The target is the DUF3301 domain-containing protein from Pelomicrobium.

Target sequence: MAWEIIALLALAAGLAFWYDTLRAREAALKVGKSLCQRAGVQLLDETVTVAAWGVGRNFNGRLAIRRRYRFEYSDTGDNRRQGCILLLGTEVLEARLEPDGGRPWPQTSP

Starting nanobody binder, numbered sequentially: QVQLVESGGGLVQAGGSLRLSCAASGSFFIPLGEGWYRQAPGKERELVAAIGIVGGIDYADSVKGRFTISRDNAKNTVYLQMNSLKPEDTAVYYCNFRLLAGSGYYFKVNDYWGKGTPVTVSS

This is the structural model for those sequences.
Amino acid sequence: MAWEIIALLALAAGLAFWYDTLRAREAALKVGKSLCQRAGVQLLDETVTVAAWGVGRNFNGRLAIRRRYRFEYSDTGDNRRQGCILLLGTEVLEARLEPDGGRPWPQTSP
Amino acid sequence: QVQLVESGGGLVQAGGSLRLSCAASGSFFIPLGEGWYRQAPGKERELVAAIGIVGGIDYADSVKGRFTISRDNAKNTVYLQMNSLKPEDTAVYYCNFRLLAGSGYYFKVNDYWGKGTPVTVSS
Repeated sequence: MAWEIIALLALAAGLAFWYDTLRAREAALKVGKSLCQRAGVQLLDETVTVAAWGVGRNFNGRLAIRRRYRFEYSDTGDNRRQGCILLLGTEVLEARLEPDGGRPWPQTSP
Repeated sequence: QVQLVESGGGLVQAGGSLRLSCAASGSFFIPLGEGWYRQAPGKERELVAAIGIVGGIDYADSVKGRFTISRDNAKNTVYLQMNSLKPEDTAVYYCNFRLLAGSGYYFKVNDYWGKGTPVTVSS
């Protein structure tokens, strides 16, 4: 097997990983923006960062990259709080706005 | 606490068109993806069309080119435009919303299903 074939496969794998990362970041950012907007808080810097990653299987049994994205938000305009979004590929599994001392969501009945 | 209301079904002649709609309402939620499924008598429920959070659209092979899924994020409504209908398309059509929902500081993804809207295509 020629080194040229190995190099091409490595490049293709690298590009596939890079593309997957871009798609996952897009999904995480969309969810982060929507979550902050609907919660009435401000997404700071309009960015998300990967805090952890691994591998998992989706509903079809295929391997996908698991990523935990972290973002910062402000509920007062003067603070920075953390939230996170867990993705498997581009599929959102859960999200969290980390609390500042246990203030509950509004008490109004459904 | 999320309610889905489907509309637009009914009886139509082969070659005709129908437009299904499904609106989500309720407490705090974020739509992550929407879809339409159908179930003919004696058959399993099957995917007809789905649209994901990053805009990916998936159609069953049997409906490609005839059906179009779309959504209106301002109204939390998903649509299925069904053209060139065939008797084989006769089924109960269900909308599905995948929603990020919760209370307090923790949100989980859940699937919510409509009650179904019957579509009958006569020959």

The structures here are computed, not measured, so every effect on binding is a prediction.

## Mutant 1

In the binder's CDR3, Leu100 meets target Glu94 and Ala95, Tyr105 meets Leu97 and Pro99, and Tyr106 meets Arg96. What do L100R, Y105F and Y106H do?

Prediction: The calculation strongly disfavors them and finds no reliable binding arrangement, leaving the cause unclear. The starting design remains the parent sequence, which is replaced only when a mutant is favored.

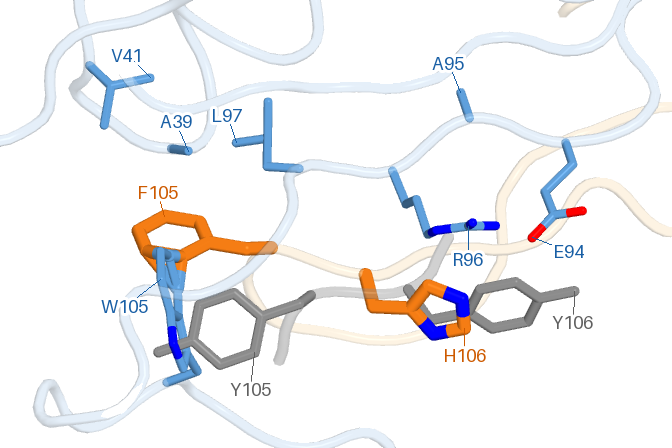
Y105F and Y106H near target Glu94 to Leu97, with old side chains gray, new ones orange and target residues blue. In every panel, a dashed line is a polar contact in that particular model; some don't hold up in repeat predictions, and the text doesn't count them.

## Mutant 2

Binder Ile53 (CDR2) grazes target Lys30 and its neighbors, Tyr105 touches Leu97 and Pro99, and Phe107 (CDR3) rests on Leu35 and Ala95. How do I53A, Y105H and F107Y fare?

Prediction: The calculation is indifferent. Ala53 hydrogen-bonds through its backbone to target Lys30, and Tyr107 adds Leu97. His105 and Tyr107 keep their backbone bonds to the target strand, which may explain the tolerance.

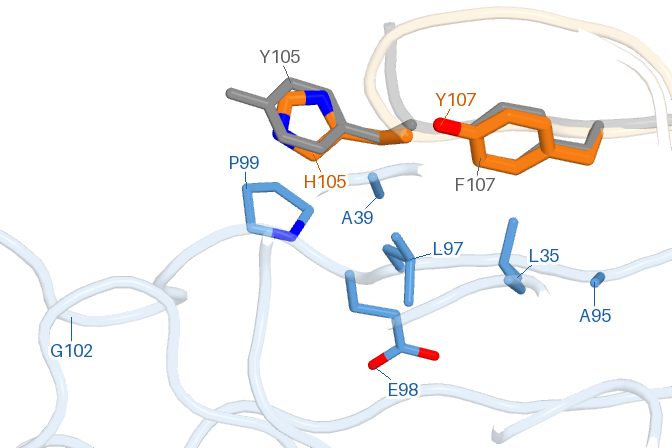
Y105H and F107Y beside target Leu35, Ala95, Leu97 and Pro99.

## Mutant 3

Binder Val54 (CDR2) lies against target Glu26 and Ala27, and Tyr106 against Arg96. What about V54L with Y106V?

Prediction: The pair is favored and enters the parent sequence. Leu54 also reaches target Arg23, while Val106 retains Arg96. Longer reach along the helix may help, as may valine's preference for strands.

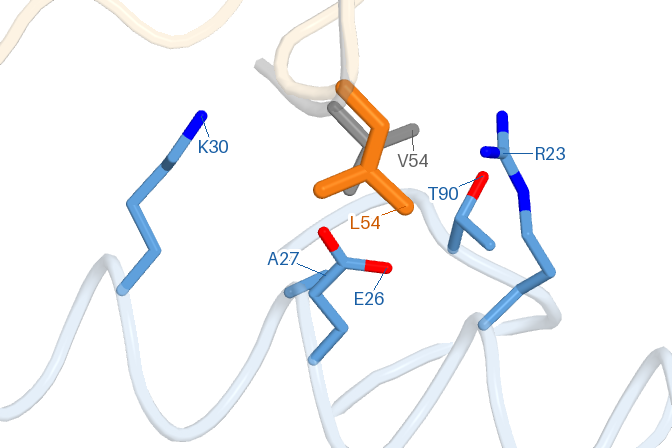
V54L beside target Arg23, Glu26 and Ala27.

## Mutant 4

Binder Phe28 (CDR1) covers target Leu35 and Arg38, while Leu54 spans Arg23, Glu26 and Ala27. What follows from F28I and L54Y?

Prediction: Neither sequence is preferred. Ile28 keeps only target Arg38, and Tyr54 settles on Ala27 and Lys30. Binder Leu100 takes over target Val92 from Leu32, and binder Arg98 loses its salt bridge to Glu91, with no evident net cost.

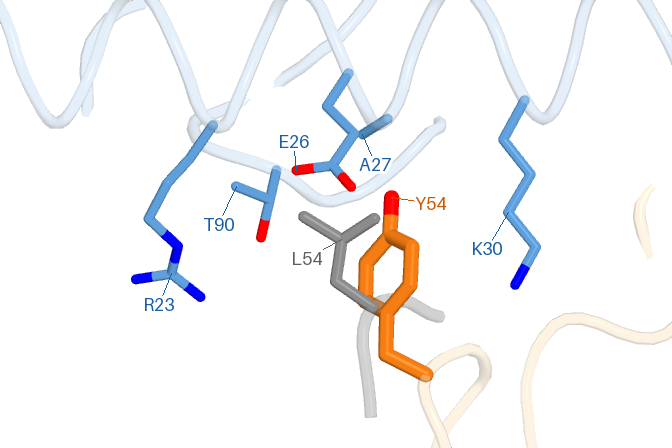
L54Y near target Ala27 and Lys30.

## Mutant 5

Binder Ser27 (CDR1) and Gly104 (CDR3) have no lasting hold on the target. Do S27T and G104K matter?

Prediction: They come out neutral. Thr27 stays free and Lys104 only brushes target Leu97, so both probably lie outside the main interface.

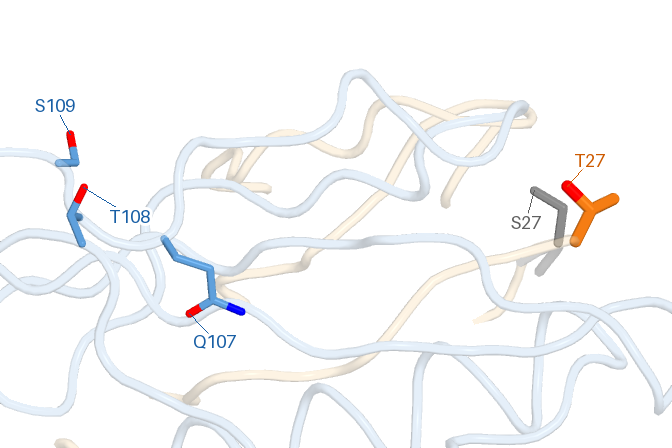
S27T with target Gln107, Thr108 and Ser109.

## Mutant 6

Binder Ser27 is free, Leu54 meets target Arg23, Glu26 and Ala27, and Leu100 meets Ala95. How do S27T, L54I and L100I compare?

Prediction: This mutant is disfavored. Ile54 adds target Thr90, Ile100 moves to Leu35, and the binder shifts. Target Arg38 trades its backbone hydrogen bond from binder Phe29 for one from Gly102, and the binder's Phe28 and Val106 lose Leu35 and Arg96, respectively. Isoleucine's branching near the backbone may disturb the fit.

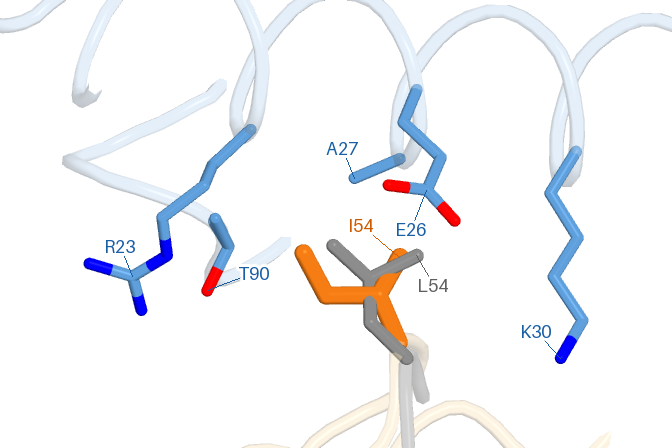
L54I beside target Arg23, Glu26, Ala27 and Thr90.

## Mutant 7

The backbone of binder Phe29 (CDR1) hydrogen-bonds to target Arg38, and Leu100 touches Ala95. What happens with F29Q and L100F?

Prediction: The calculation disfavors the pair and cannot place the binder with confidence. Glutamine could make the same backbone bond, so the old contacts offer no clear explanation.

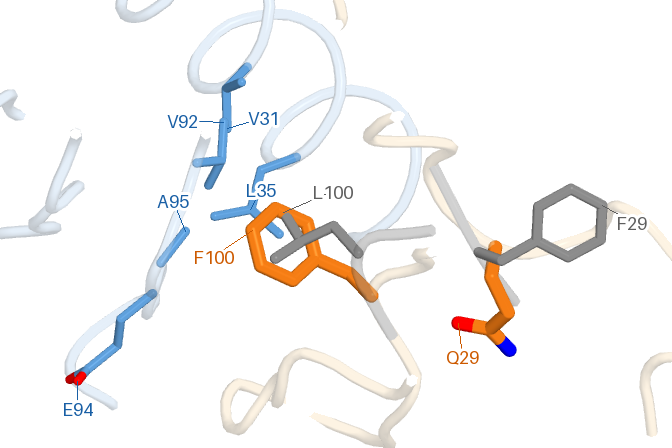
L100F and F29Q with target Val31, Leu35, Val92 and Ala95.

## Mutant 8

Binder Glu34 (CDR1) and Gly102 (CDR3) are unengaged, while Val109 (CDR3) touches target Val92 and Leu93, pairing backbones with the latter. What do E34M, G102P and V109P bring?

Prediction: All three join the parent sequence, as the calculation favors the combination. Met34 makes no lasting contact, Pro102 skims target Trp105 to Gln107, and Pro109, lacking an amide hydrogen, keeps only its packing against Leu93. Binder Leu100 loosens from Ala95, and binder Tyr105 trades its Leu97 backbone bond and Pro99 contact for target Gly102 and Arg103. The prolines may stiffen CDR3 in a useful shape.

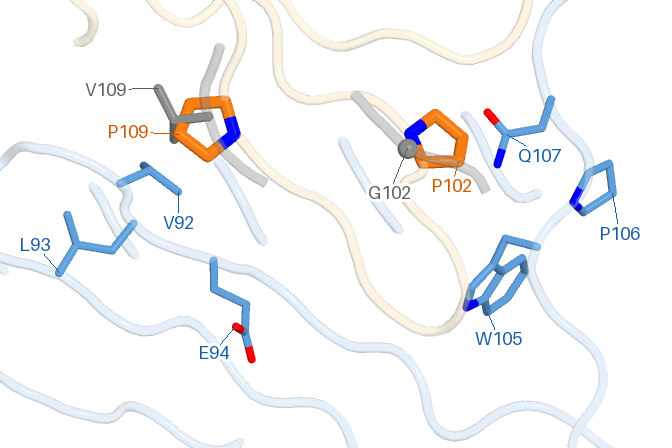
V109P and G102P near target Leu93 and Trp105 to Gln107.

## Mutant 9

Binder Leu54 sits on target Arg23, Glu26 and Ala27, and Lys108 (CDR3) forms a salt bridge with Glu94. What is the effect of L54Y and K108R?

Prediction: They are heavily disfavored. Yet Tyr54 hydrogen-bonds to the target backbone at Arg23, Ala24 and Ala27, and Arg108 keeps the bridge. Binder Phe28 leaves target Arg38 and Ala39 for Pro106, a possible cost. L54Y was tolerated in mutant 4, so context or K108R probably matters.

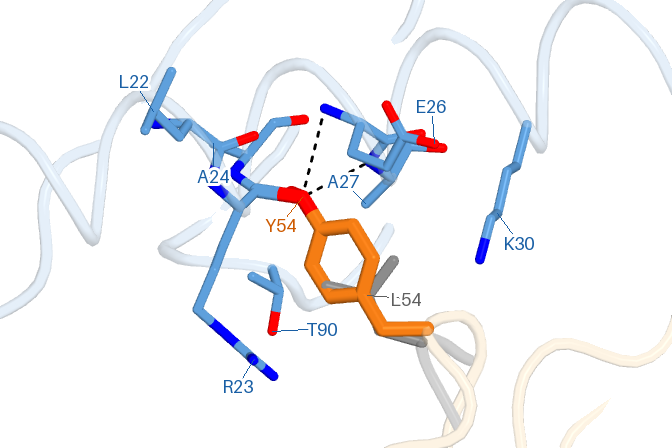
L54Y beside target Arg23, Ala24, Ala27 and Thr90.

## Mutant 10

Binder Pro102 skims target Trp105 to Gln107, and Val106 contacts Glu94 and Arg96. How are P102Y and V106I judged?

Prediction: The calculation disfavors them. Tyr102 lies against target Trp105 and Gln107 and hydrogen-bonds to the Trp105 backbone, while Ile106 keeps both partners. These contacts do not explain the decline.

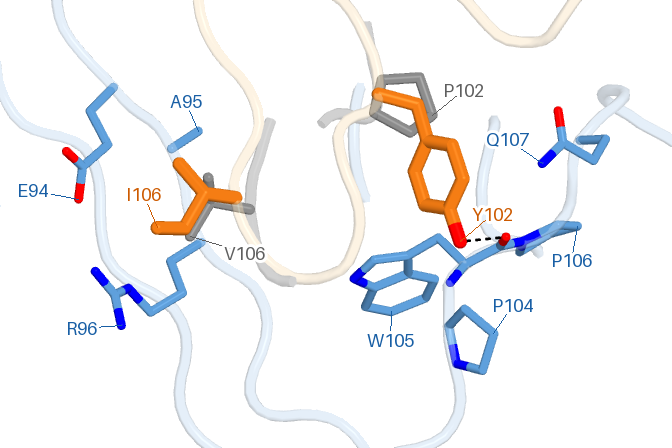
P102Y and V106I near target Glu94, Arg96, Trp105 and Gln107.

## Mutant 11

Binder Leu100 lightly touches target Val31, Val92 and Ala95. Binder Tyr105 rests on target Gly102 to Pro104, hydrogen-bonding to the Gly102 backbone. What about L100F and Y105F?

Prediction: Together they are disfavored. Phe100 presses closer to its three neighbors, and Phe105 adds target Asp100 but has no hydroxyl for the hydrogen bond. Binder Lys108 loses its Glu94 salt bridge, and Phe28 loses Ala39. Crowding or the lost polar contacts could be responsible.

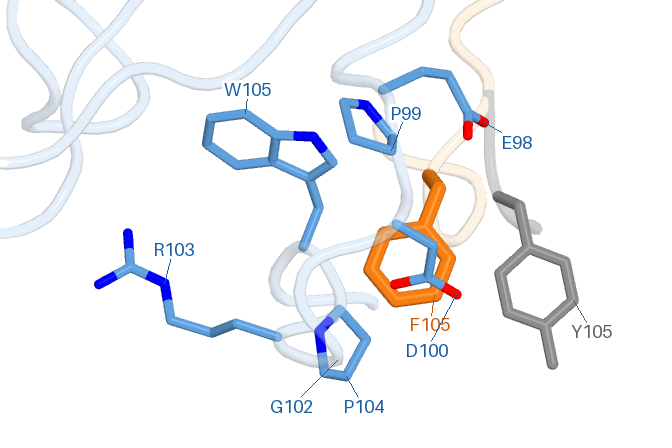
Y105F beside target Asp100, Gly102, Arg103 and Pro104.

## Mutant 12

Binder Phe28 covers target Arg38 and Ala39, Leu54 covers Arg23, Glu26 and Ala27, and Leu100 grazes Val31, Val92 and Ala95. What do F28S, L54F and L100P do?

Prediction: Strongly disfavored, this mutant yields no dependable complex. Serine removes a large nonpolar surface and proline may distort CDR3, but the effects cannot be separated.

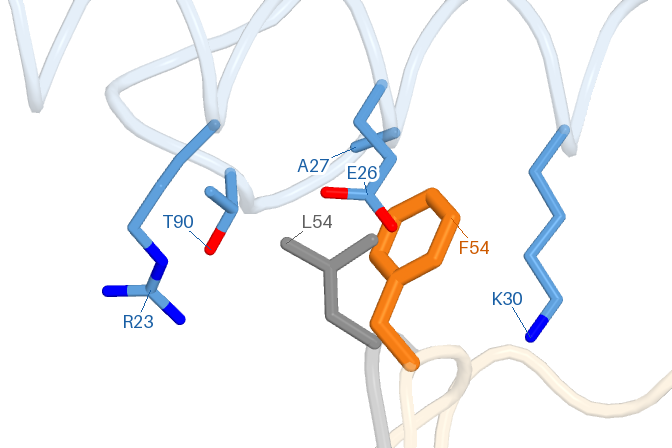
L54F overlaid on the parent's pose, near target Arg23, Glu26 and Ala27.

## Mutant 13

Binder Ile30 (CDR1) contacts target Ser34 and Leu35, Ser103 (CDR3) brushes Gln107, and Val106 contacts Glu94 and Arg96. How do I30V, S103D and V106T perform?

Prediction: The result is about level. All three keep their partners, perhaps because their sizes change little. Binder Ile53 gains target Val31, while Phe28 loses Arg38 and Ala39.

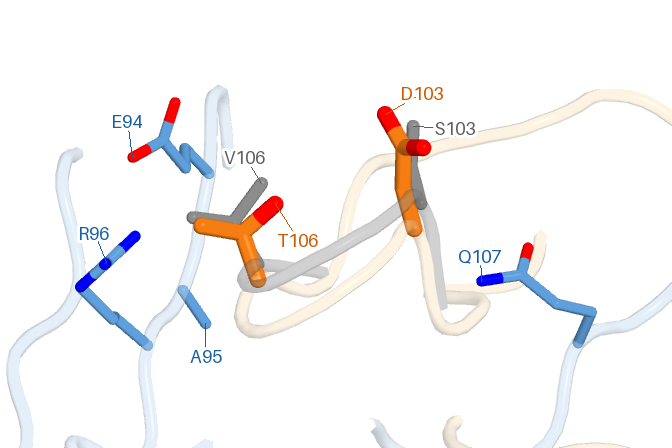
V106T and S103D near target Glu94, Arg96 and Gln107.

## Mutant 14

Binder Pro102 skims target Trp105 to Gln107, and Val106 meets Glu94 and Arg96. What results from P102S with V106I?

Prediction: The calculation has no preference. Ser102 touches target Gln107 and hydrogen-bonds to the backbone of Pro106 and Thr108, while Ile106 keeps its partners. Mutant 10 differs only at binder position 102, so serine suits it better than tyrosine here, possibly by being smaller.

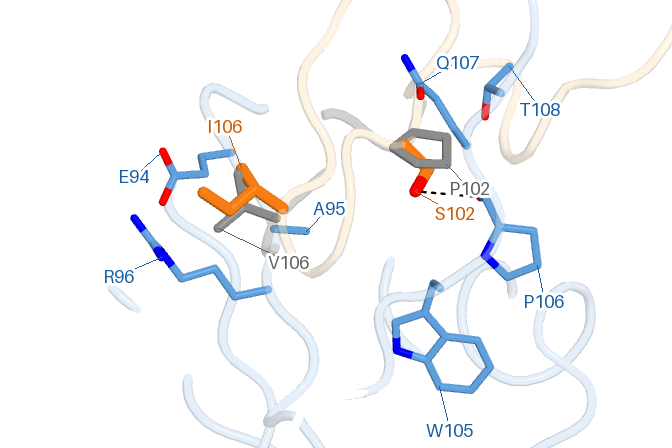
P102S and V106I near target Glu94, Arg96 and Pro106 to Thr108.

## Mutant 15

Binder Val106 touches target Glu94 and Arg96. Phe107 nestles among target Leu35, Ala95 and Trp105, pairing backbones with Ala95. What happens with V106G and F107L?

Prediction: Little changes overall. Gly106 makes only faint contact and binder Tyr105 releases target Gly102 and Arg103, but Leu107 keeps all of phenylalanine's contacts. A ring appears optional at this nonpolar site.

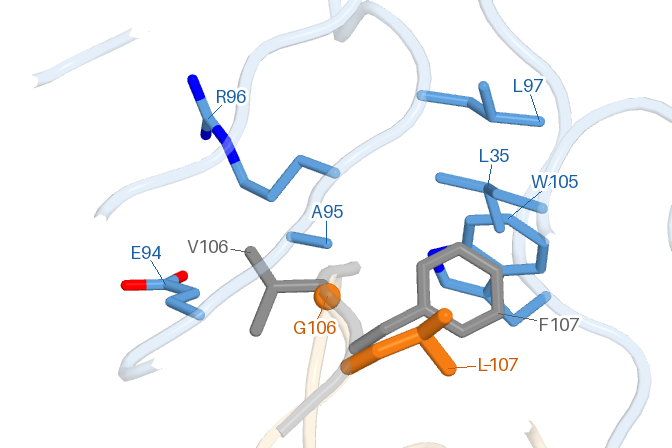
F107L and V106G beside target Leu35, Ala95, Arg96 and Trp105.

## Mutant 16

Binder Gly104 grazes target Pro104, Trp105 and Gln107, while Phe107 meets Leu35, Ala95 and Trp105. How do G104Q and F107Y fare?

Prediction: They are neither favored nor disfavored. Gln104 finds no steady partner, and binder Tyr105 again releases target Gly102 and Arg103. Tyr107 swaps target Trp105 for Leu97 but keeps Leu35 and the Ala95 backbone bond, probably the more important contacts.

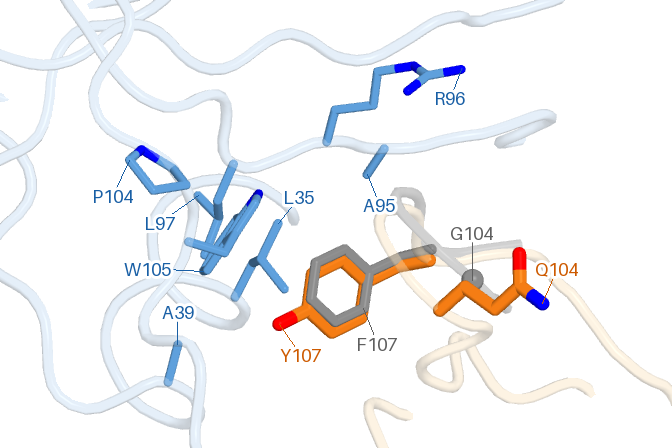
F107Y and G104Q near target Leu35, Ala95, Leu97 and Trp105.

## Mutant 17

Binder Ile30 touches target Ser34 and Leu35, and the Ile53 backbone hydrogen-bonds to Lys30. What do I30V and I53L do?

Prediction: Favored by the calculation, both pass into the parent sequence. Val30 adds target Arg38, and Leu53 keeps the hydrogen bond while fitting against Ala27, Lys30 and Val31. Since I30V also appeared in neutral mutant 13, leucine's fit to the helix is the likelier cause, though it is not tested alone.

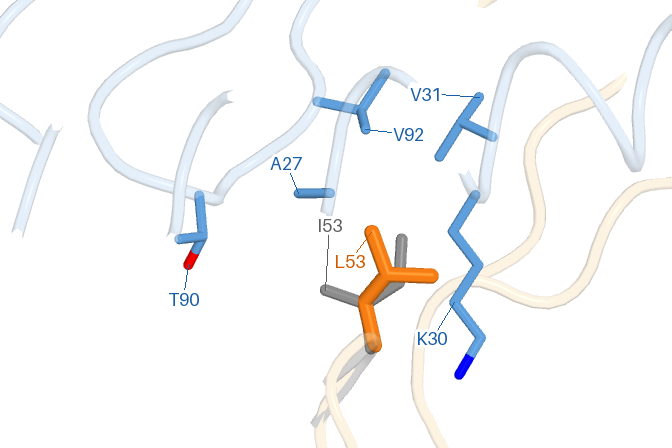
I53L beside target Ala27, Lys30 and Val31.

## Mutant 18

Binder Leu32 (CDR1) contacts target Val92, Leu53 contacts Ala27, Lys30 and Val31, and Tyr112 (CDR3) is unengaged. What about L32V, L53A and Y112N?

Prediction: The calculation disfavors them sharply, and the binder's placement is uncertain. Shrinking two nonpolar side chains may leave gaps, although Ala53 was tolerated in mutant 2.

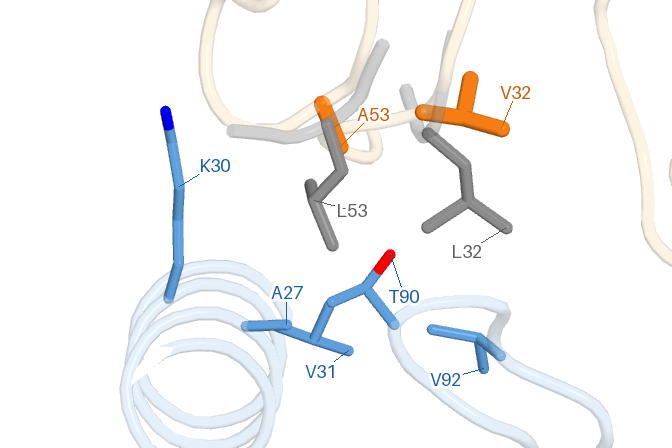
L53A and L32V overlaid on the parent's pose, near target Ala27, Val31 and Val92.

## Mutant 19

Binder Arg98 (CDR3) forms a salt bridge with target Glu91, Phe107 meets Leu35, Ala95, Leu97 and Trp105, and Tyr112 is free. How are R98H, F107V and Y112S judged?

Prediction: They are strongly disfavored, with no trustworthy bound structure. Histidine is mostly uncharged, and valine may be too short for a site that accepts leucine and tyrosine. Both mutants that replace Tyr112 fare poorly, so it may also support the binder's own structure.

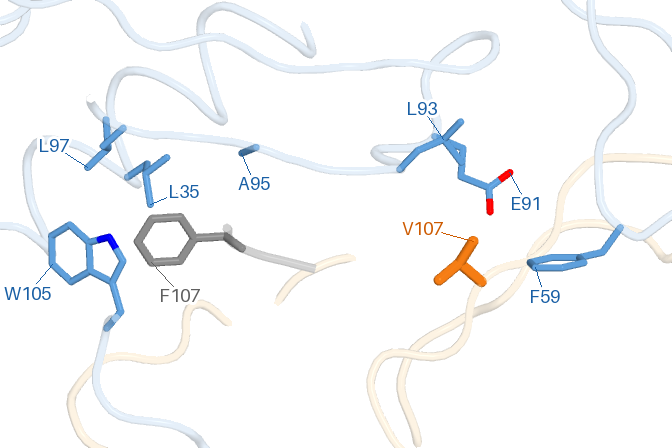
F107V overlaid on the parent's pose, near target Leu35, Ala95, Leu97 and Trp105.

## The resulting design

The best design overall is mutant 17, carrying I30V, E34M, I53L, V54L, G102P, Y106V and V109P. The calculation strongly favors it over the start, with moderate confidence in its interface.

Final sequence: QVQLVESGGGLVQAGGSLRLSCAASGSFFVPLGMGWYRQAPGKERELVAAIGLLGGIDYADSVKGRFTISRDNAKNTVYLQMNSLKPEDTAVYYCNFRLLAPSGYVFKPNDYWGKGTPVTVSS

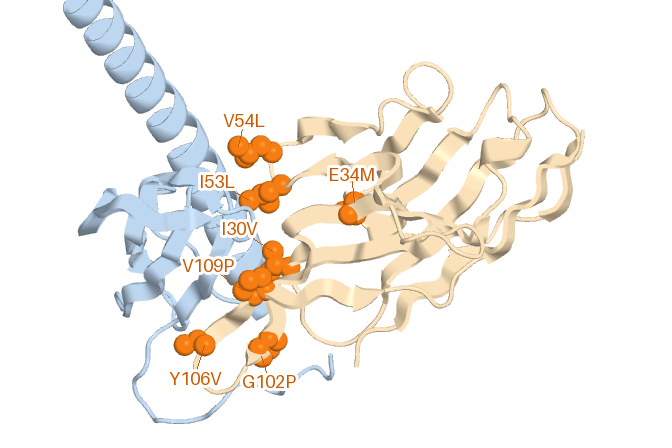
The final complex, with the target pale blue, the binder pale orange and changed side chains as orange spheres.

## What this target wants

The predictions favor nonpolar cover along the target's helix. Binder Leu53 and Leu54 serve the stretch from Arg23 to Val31, while Phe28 and Val30 serve Ser34 to Ala39. The backbones of binder Leu53 and Phe29 add hydrogen bonds to Lys30 and Arg38.

On the target's strand, binder position 107 suits phenylalanine, tyrosine or leucine, bridging to Leu35 while pairing backbones with Ala95. Binder Leu32 covers target Val92, Pro109 covers Leu93, and Arg98 offers a positive charge to Glu91. Binder position 106 accepts several small or branched residues, and 102 suits proline or serine. Binder Tyr105 meets the target's loop, though some of its contacts can be lost at little predicted cost.

The predictions argue against replacing binder Leu100, since every mutant that does so is disfavored. They also counsel caution with rings at 54, tyrosine at 102, and shrinking several nonpolar contacts at once. Because changes come in groups, these preferences are inferences, and extra contacts alone do not ensure better predicted binding.